Mutating a nanobody against a ribonuclease P protein

The target is the ribonuclease P protein component from Candidatus Cloacimonadota.

Target sequence: MIRWITSHREYVEFSKCRRSVKSKHFKALLLPDAQAPAVGITISKKVANAVGRNLLKRRMKAWLRASAAFLPNQLKMNIIARTGAADLNWQQLSDELEGLVKCIKQQEL

Starting nanobody, numbered sequentially rather than by an antibody scheme: QVQLVESGGGLVQPGRSLRLSCAASGYTVSRHISAWYRQAPGKQRELVASILRSGDTGYADSVKGRFTISRDNGKNTVYLQMNSLKPEDTAVYYCNVGGGEYWGQGTQVTVSS

Co-folded model of the target and the binder:
């Protein structure tokens, strides 16, 4: 249901992106796309060590899969973790991602 | 320790209704996303319905207008009301909470003459 963005080339497309939505610990870059939710996740080494980054990414993917019906389907997004994101517990992460996705959905069209 | 107990499945004729329940313990359903998934024989598990922490609901296209997800925070339980059941709805239905971390054992729904 979700198309995961995995190629370096597709991630580079976001480098010139001017459309974004922010929360305290995340920034979503938004580009036009066709027909189905497409999501990339970017977590830099500044945010956490490898163990922390892998845990955060796994939790974000789990939340996004369960929320697929709420994701935009005419946009692709690169969700970039910001400082402090890896310190969130599951409830805090879930709340912030819910708010982020709802904001994006309201701005679609 | 998190436990999820699904119930309410069974064999029903097309056009009938069933209500599935997912009772949770060791986990507070109102604080997280909850979802129902289903898996038919030989198919991948698919998302059926989700309820966000906010209470907003979302559905797969194949069940929109027929199925309703809800929750009762006082009973720590998530429900799936399934109306106008079709043979294509035949599957094992799974409750999922915590964004995929916790799954129930599943309850069989069979829609057949």
């Amino acid at each position: 249901m979700i198309r995961w963005i995995t190629s370096h080339r597709e991630y580079v497309e976001f480098s010139k992106c001017r459309r974004s939505v922010k929360s305290k610990h995340f920034k979503a870059l938004l580009l036009p796309d066709a027909q189905a939710p497409a999501v990339g996740i970017t977590i830099s080494k500044k945010v956490a060590n490898a163990v922390g980054r892998n845990l955060l990414k796994r939790r974000m993917k789990a939340w996004l899969r369960a929320s697929a019906a709420f994701l935009p389907n005419q946009l692709k997004m690169n969700i970039i973790a910001r400082t402090g994101a890896a310190d969130l517990n599951w409830q805090q992460l879930s709340d912030e991602l819910e708010g982020l996705v709802k904001c994006i959905k309201q701005q679609e069209l | 320790q998190v436990q999820l107990v699904e119930s309410g499945g069974g064999l029903v004729q097309p056009g009938r209704s069933l209500r599935l329940s997912c009772a949770a313990s060791g986990y507070t359903v109102s604080r997280h996303i909850s979802a129902w998934y289903r898996q038919a024989p030989g198919k991948q598990r698919e998302l059926v319905a989700s309820i966000l922490r906010s209470g907003d609901t979302g559905y797969a296209d194949s069940v929109k207008g027929r199925f309703t997800i809800s929750r009762d925070n006082g009973k720590n339980t998530v429900y799936l009301q399934m109306n106008s059941l079709k043979p294509e709805d035949t599957a094992v239905y799974y409750c999922n909470v915590g964004g995929g971390e916790y799954w129930g054992q599943g309850t069989q729904v069979t829609v057949s003459s």

All structures and binding changes here are computed predictions, not laboratory measurements.

S34, in the binder's CDR1, has no steady contact with the target. Were the binder to carry S34→T, how would it fare relative to the starting design?

Result: Likely better, and this variant becomes the template, the design that receives further mutations. Threonine makes no steady contact either, and binder R31 stops packing against target Q91. The contacts do not explain the gain, though a branched side chain might steady the loop.

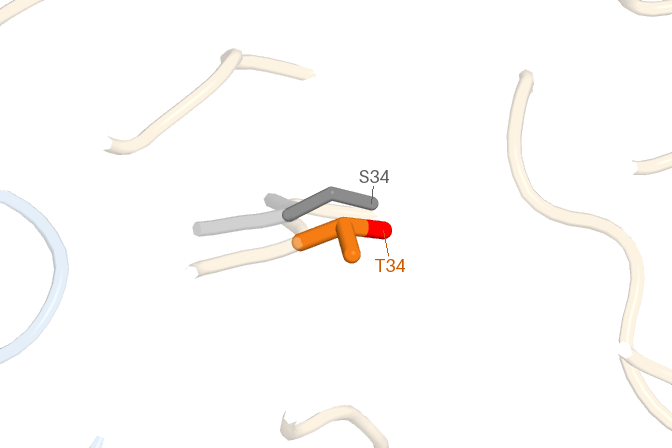
S34→T, with the old side chain gray and the new one orange; target residues, blue in close-ups, are too distant to appear. Each close-up shows one of several predicted models, with close polar atoms joined by dashes; the description keeps to bonds found in a majority of the models.

R53 in CDR2 lies against target D95 and forms a salt bridge with it. Does the R53→I variant bind less well than the template?

Result: No, it is predicted to bind about as well, and R53 stays. Isoleucine rests against target S94 and D95, its backbone hydrogen-bonds to E98, and binder R31 regains target Q91. These contacts may offset the lost salt bridge.

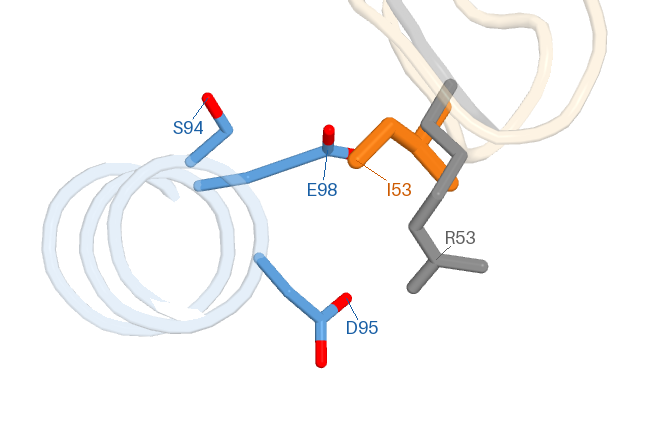
R53→I beside target S94, D95 and E98.

G58 in CDR2 only grazes target A69 and F70. What is your verdict on G58→N: a help, a hindrance, or neither?

Result: A large predicted hindrance. Asparagine hydrogen-bonds to the backbone of target A66 and A69 and packs against A69 and F70, while binder I33 loses target S67. Added contacts need not mean a better design: perhaps fitting a side chain here strains a backbone suited to glycine.

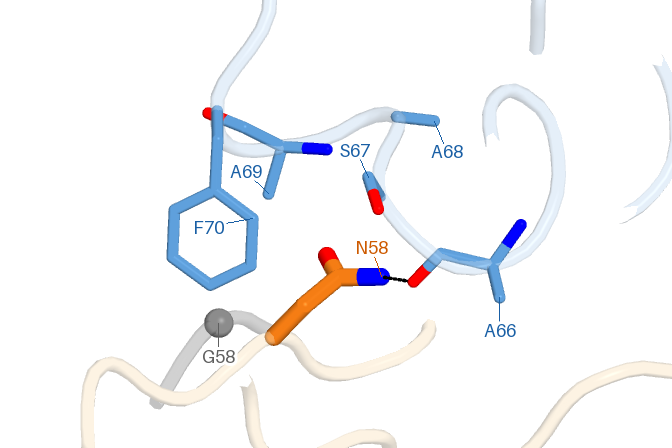
G58→N with target residues A66 through F70.

A35 in CDR1 makes only glancing contact with target A66. How would a binder carrying A35→F compare with the template?

Result: Likely far worse. No reliable bound arrangement emerges, so there are no new contacts to read. The phenyl ring probably needs more room than this site offers.

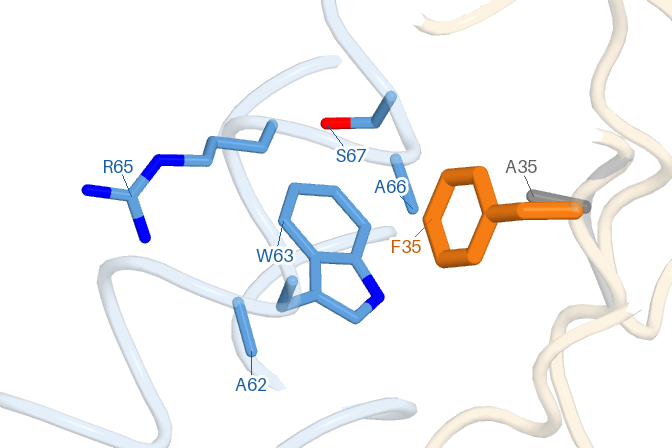
A35→F laid onto the template's pose, near target A62, W63, R65, A66 and S67.

T57 in CDR2 just brushes target F70. Does the T57→I variant bind less well than the template?

Result: Yes, it is expected to bind less well. Isoleucine still only brushes F70, although binder G98 gains a backbone hydrogen bond to target W90. The contacts leave the loss unexplained; the mutation may trade a useful hydroxyl for hydrophobic surface that stays exposed.

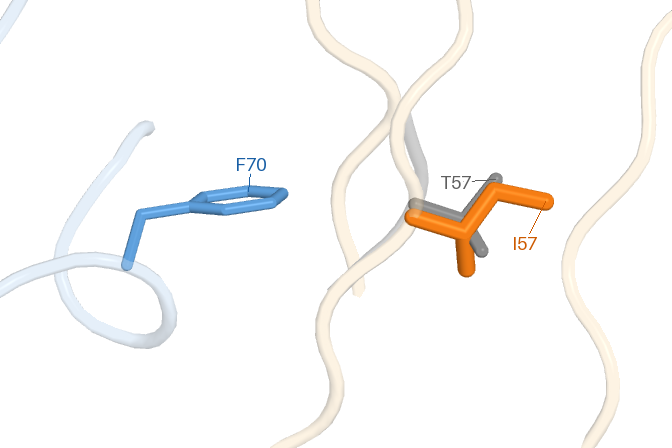
T57→I next to target F70.

I33 in CDR1 sits against target A66 and S67. Would you call I33→P a help, a hindrance, or neither?

Result: A large predicted help, and the template now carries both T34 and P33. Proline packs against target W63 and A66. Nearby, binder R31 gains a backbone hydrogen bond to target Q91, binder H32 bonds to target S94, and binder A35 settles onto target A66 as binder L47 leaves it. Proline's compact ring suits an aromatic neighbor, and its restricted backbone may hold CDR1 in a shape that fits the target's helices.

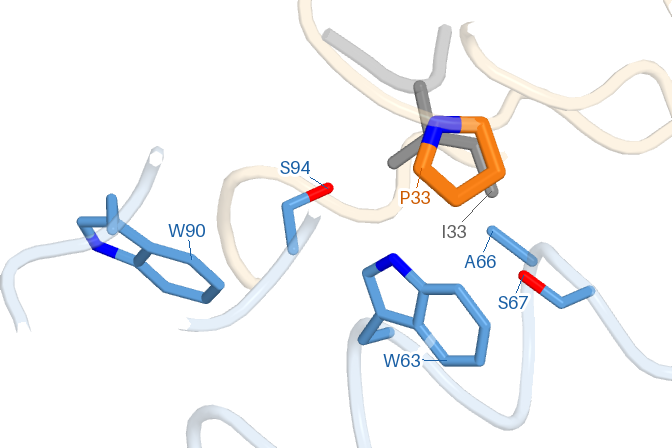
I33→P among target W63, A66, S67, W90 and S94.

H32 in CDR1 leans on target W90 and hydrogen-bonds to S94. Were the binder to carry H32→G, how would it fare against the new template?

Result: Likely on par, so H32 is kept. Glycine scarcely reaches either residue. The backbone hydrogen bond of binder R31 moves from target Q91 to W90, binder R53 picks up Q91, and binder D56 comes near the like-charged target E98. The histidine seems dispensable, perhaps because its neighbors compensate.

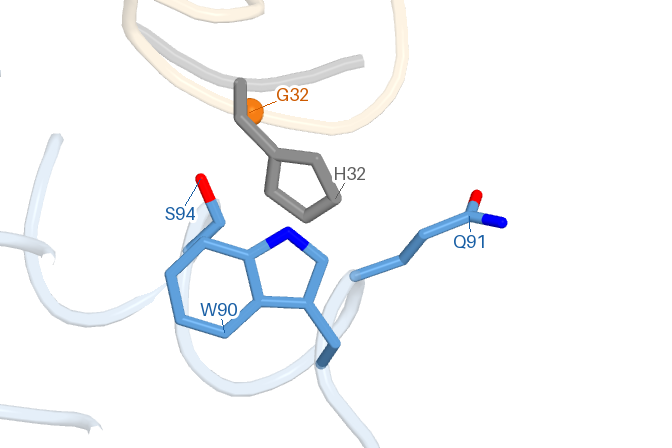
H32→G with target W90, Q91 and S94.

Binder T34 now lightly touches target A66. Does the T34→W variant bind less well than the template?

Result: No, about as well in the prediction, and T34 stays. Despite its bulk, tryptophan also touches A66 only lightly, which suggests that this side chain points away from the interface. Binder R31 and H32 switch their hydrogen bonds to target W90, and binder R53 shifts its packing from target D95 to Q91.

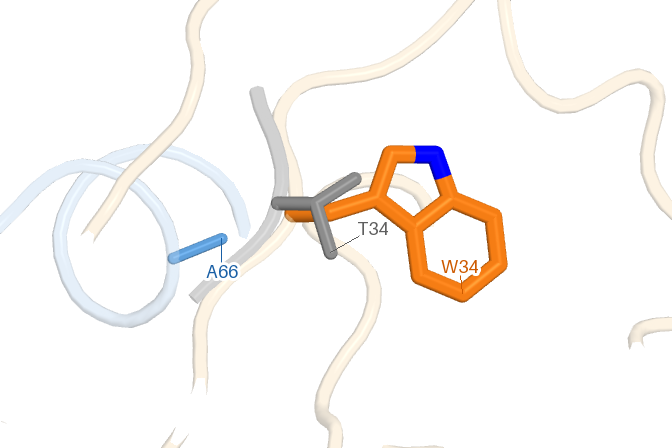
T34→W near target A66.

L52 in CDR2 nestles among target S67, F70, E98 and K102. Is L52→E a help, a hindrance, or neither?

Result: A severe predicted hindrance, with no dependable placement on the target. Leucine probably covers the F70 ring and the carbon stretches of E98 and K102. Glutamate would bury a charge there, close to the negative E98.

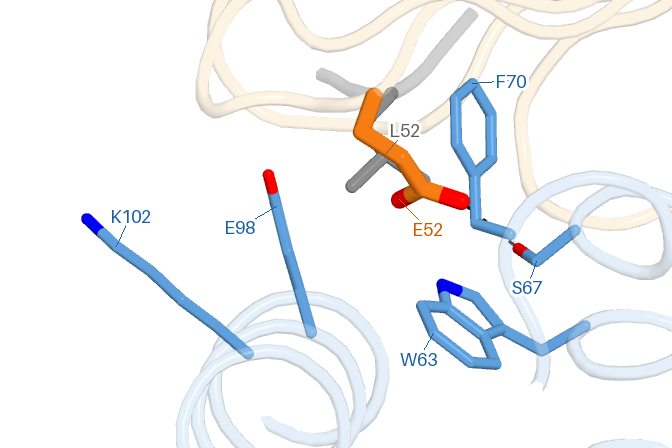
L52→E with target W63, S67, F70, E98 and K102.

G98 in CDR3 skims target A62, W63, A66 and W90. How would the binder fare with G98→M, relative to the template?

Result: Likely far worse. Methionine packs against target W63, W90 and S94, but binder H32 loses its hydrogen bond to S94. Although methionine often pairs well with aromatic rings, here it may crowd the interface or disturb a loop shape that needs glycine.

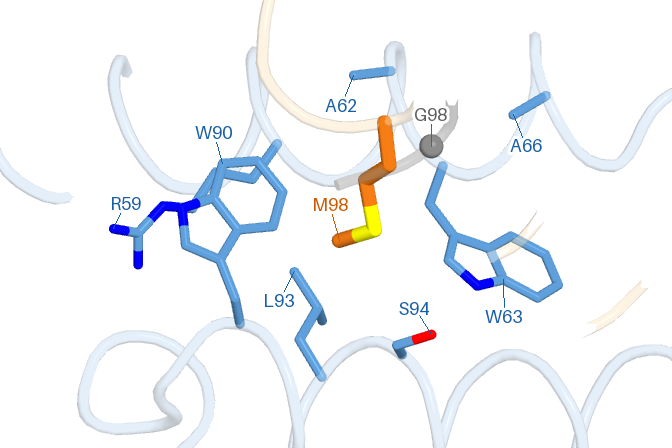
G98→M among target residues including A62, W63, A66, W90 and S94.

Y59 in CDR2 hardly reaches target A69. Does the Y59→H variant bind less well than the template?

Result: No, its modelled binding is about the same, and Y59 stays. Histidine makes the same faint contact, so this position seems peripheral enough to accept either ring.

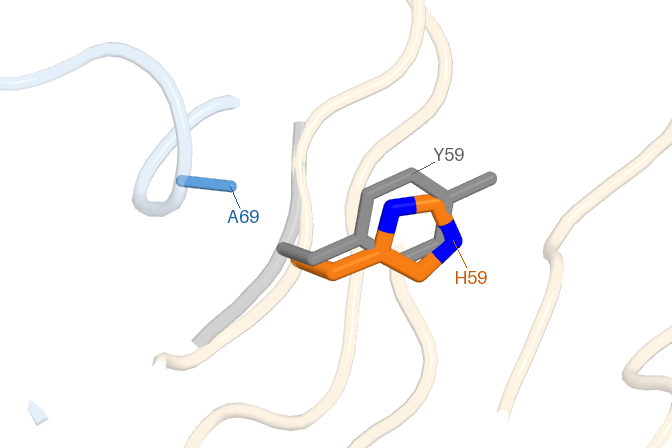
Y59→H beside target A69.

D56 in CDR2 rests against target F70 and K102 and forms a salt bridge with the lysine. What is your verdict on D56→I: a help, a hindrance, or neither?

Result: A large hindrance to computed binding. Isoleucine keeps both packing partners but cannot pair with the charge. Binder R31 and H32 also lose their bonds to target Q91 and S94, with H32 turning to W90, and binder R53 stops packing against target D95. Similar rearrangements were tolerated with T34→W, which points to the lost salt bridge as the likely cost.

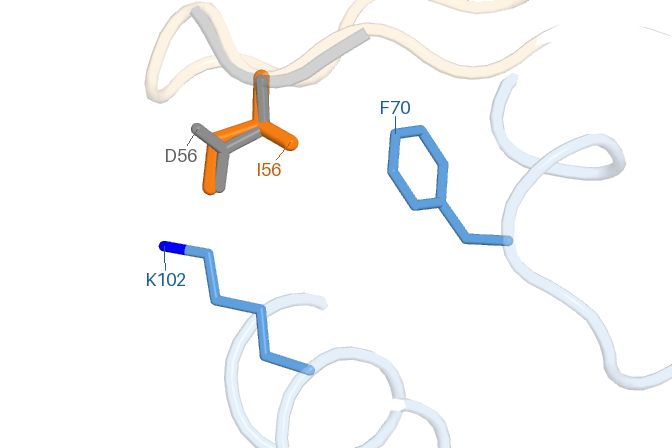
D56→I with target F70 and K102.

Return to binder G98 and its faint contacts with target A62, W63, A66 and W90. Were the binder to carry G98→I, how would it compare with the template?

Result: Likely far worse. Isoleucine presses against target W63, A66 and W90, and its backbone hydrogen-bonds to W90, but the binder shifts position. Binder P33 trades target W63 for S94, and binder R31 and H32 lose their bonds to target Q91 and S94. As with methionine, making room for a side chain appears to cost more than its contacts repay.

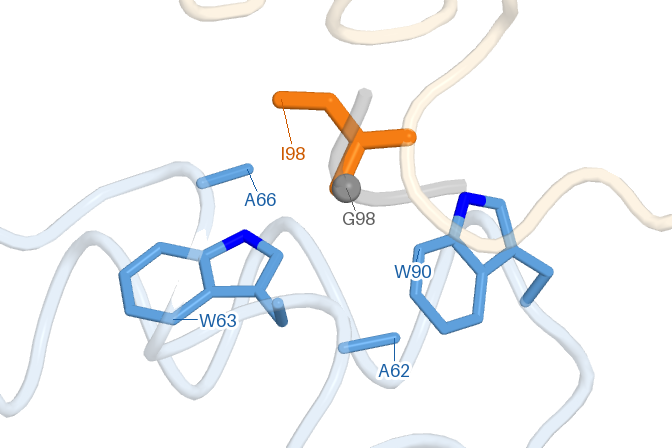
G98→I with target A62, W63, A66 and W90.

S50 in CDR2 hydrogen-bonds to the backbone of target A66, A68 and A69 and lies against S67 and F70. Does the S50→E variant bind less well than the template?

Result: Yes, far less well by prediction, and no convincing complex forms. Serine's small hydroxyl can tuck against the backbone and donate a hydrogen bond. Glutamate is longer, charged and normally unable to donate one, so it probably cannot fill that role.

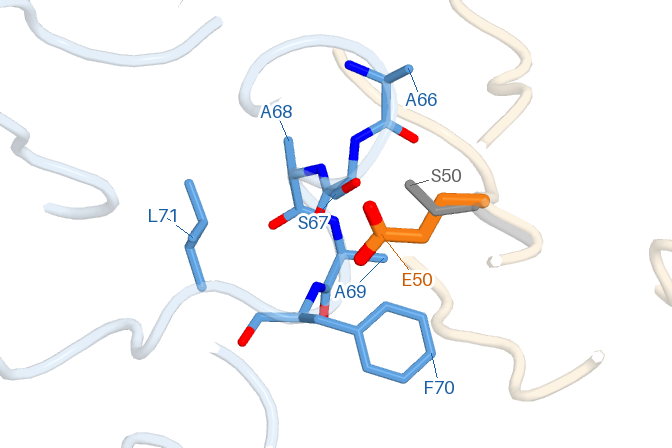
S50→E laid onto the template's pose, with target residues A66 through L71.

Consider binder L52 again, packed among target S67, F70, E98 and K102. Would L52→H be a help, a hindrance, or neither?

Result: A large predicted hindrance, again without a trustworthy bound structure. Histidine is mostly neutral, so charge alone is unlikely to explain both losses at this position. The site seems to need leucine's nonpolar surface and shape.

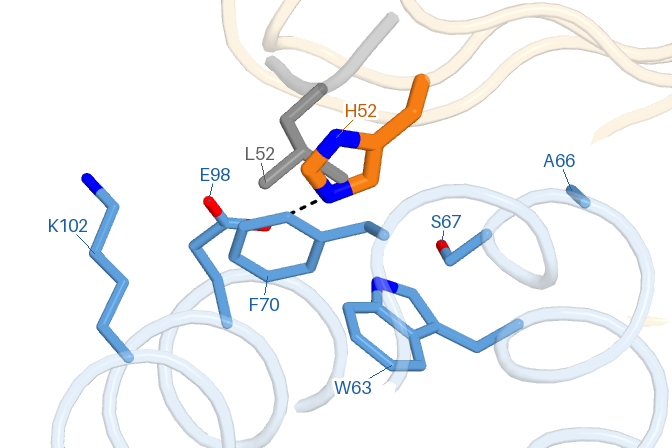
L52→H with target W63, A66, S67, F70, E98 and K102.

Binder G98 lies just within reach of target A62, W63, A66 and W90. How would a binder with G98→D fare relative to the template?

Result: Likely far worse. Aspartate merely grazes target A62 and W90. Binder R31 and H32 lose their bonds to target Q91 and S94, and binder D56 approaches the like-charged target E98. A charge is poorly suited to this nonpolar patch, but since methionine and isoleucine also fare badly, the shared cause is probably the loss of glycine's small size or backbone freedom.

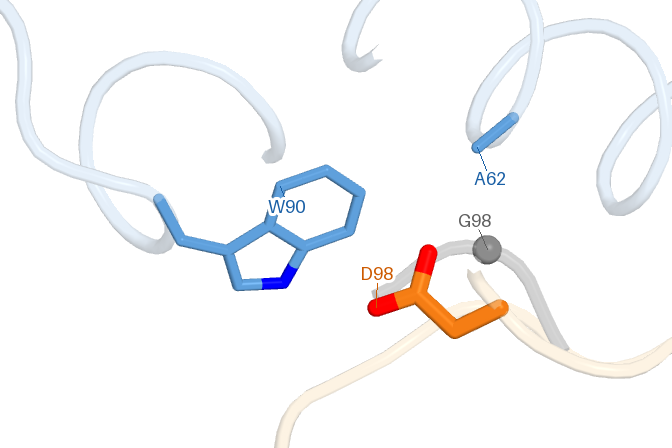
G98→D near target A62 and W90, with the template laid onto the variant's pose.

The best design overall carries S34→T and I33→P. It is predicted to bind far better than the starting nanobody, and its interface is modelled with confidence.

Final sequence: QVQLVESGGGLVQPGRSLRLSCAASGYTVSRHPTAWYRQAPGKQRELVASILRSGDTGYADSVKGRFTISRDNGKNTVYLQMNSLKPEDTAVYYCNVGGGEYWGQGTQVTVSS

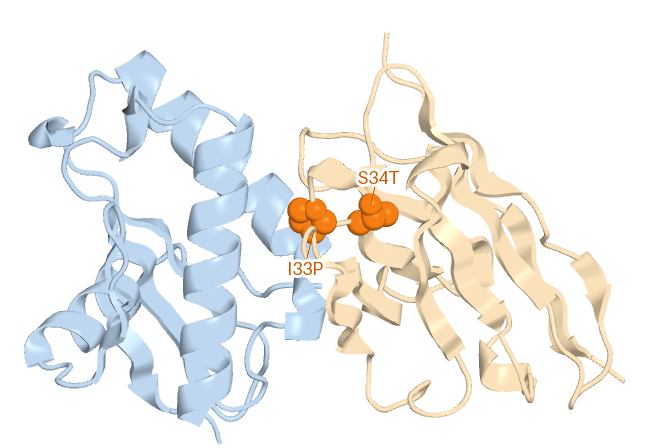
The final complex, with the target pale blue, the binder pale orange and the mutated side chains P33 and T34 as orange spheres.

What, then, does this target want from a binder? In CDR1, the predictions favor proline at 33 against target W63 and A66, threonine over serine at 34, and a small residue at 35. In CDR2, they favor a small hydrogen-bond donor at 50 for the target backbone around A66 to A69, leucine at 52 against target F70, and aspartate at 56 opposite target K102.

Other modelled contacts remain untested by mutation. Binder S54 hydrogen-bonds to target E98 and K102, and binder L47 covers target A68 and A69. Binder Y37, N96 and W103 gather around target R65, while binder E101 forms a salt bridge with target R58.

Binder positions 32, 53 and 59 tolerate the replacements tried, and 34 accepts tryptophan, all without predicted gain. The predictions argue against bulk at 35, glutamate at 50, polar residues at 52, isoleucine at 56 or 57, and replacing the glycines at 58 and 98, even when the new side chain adds contacts.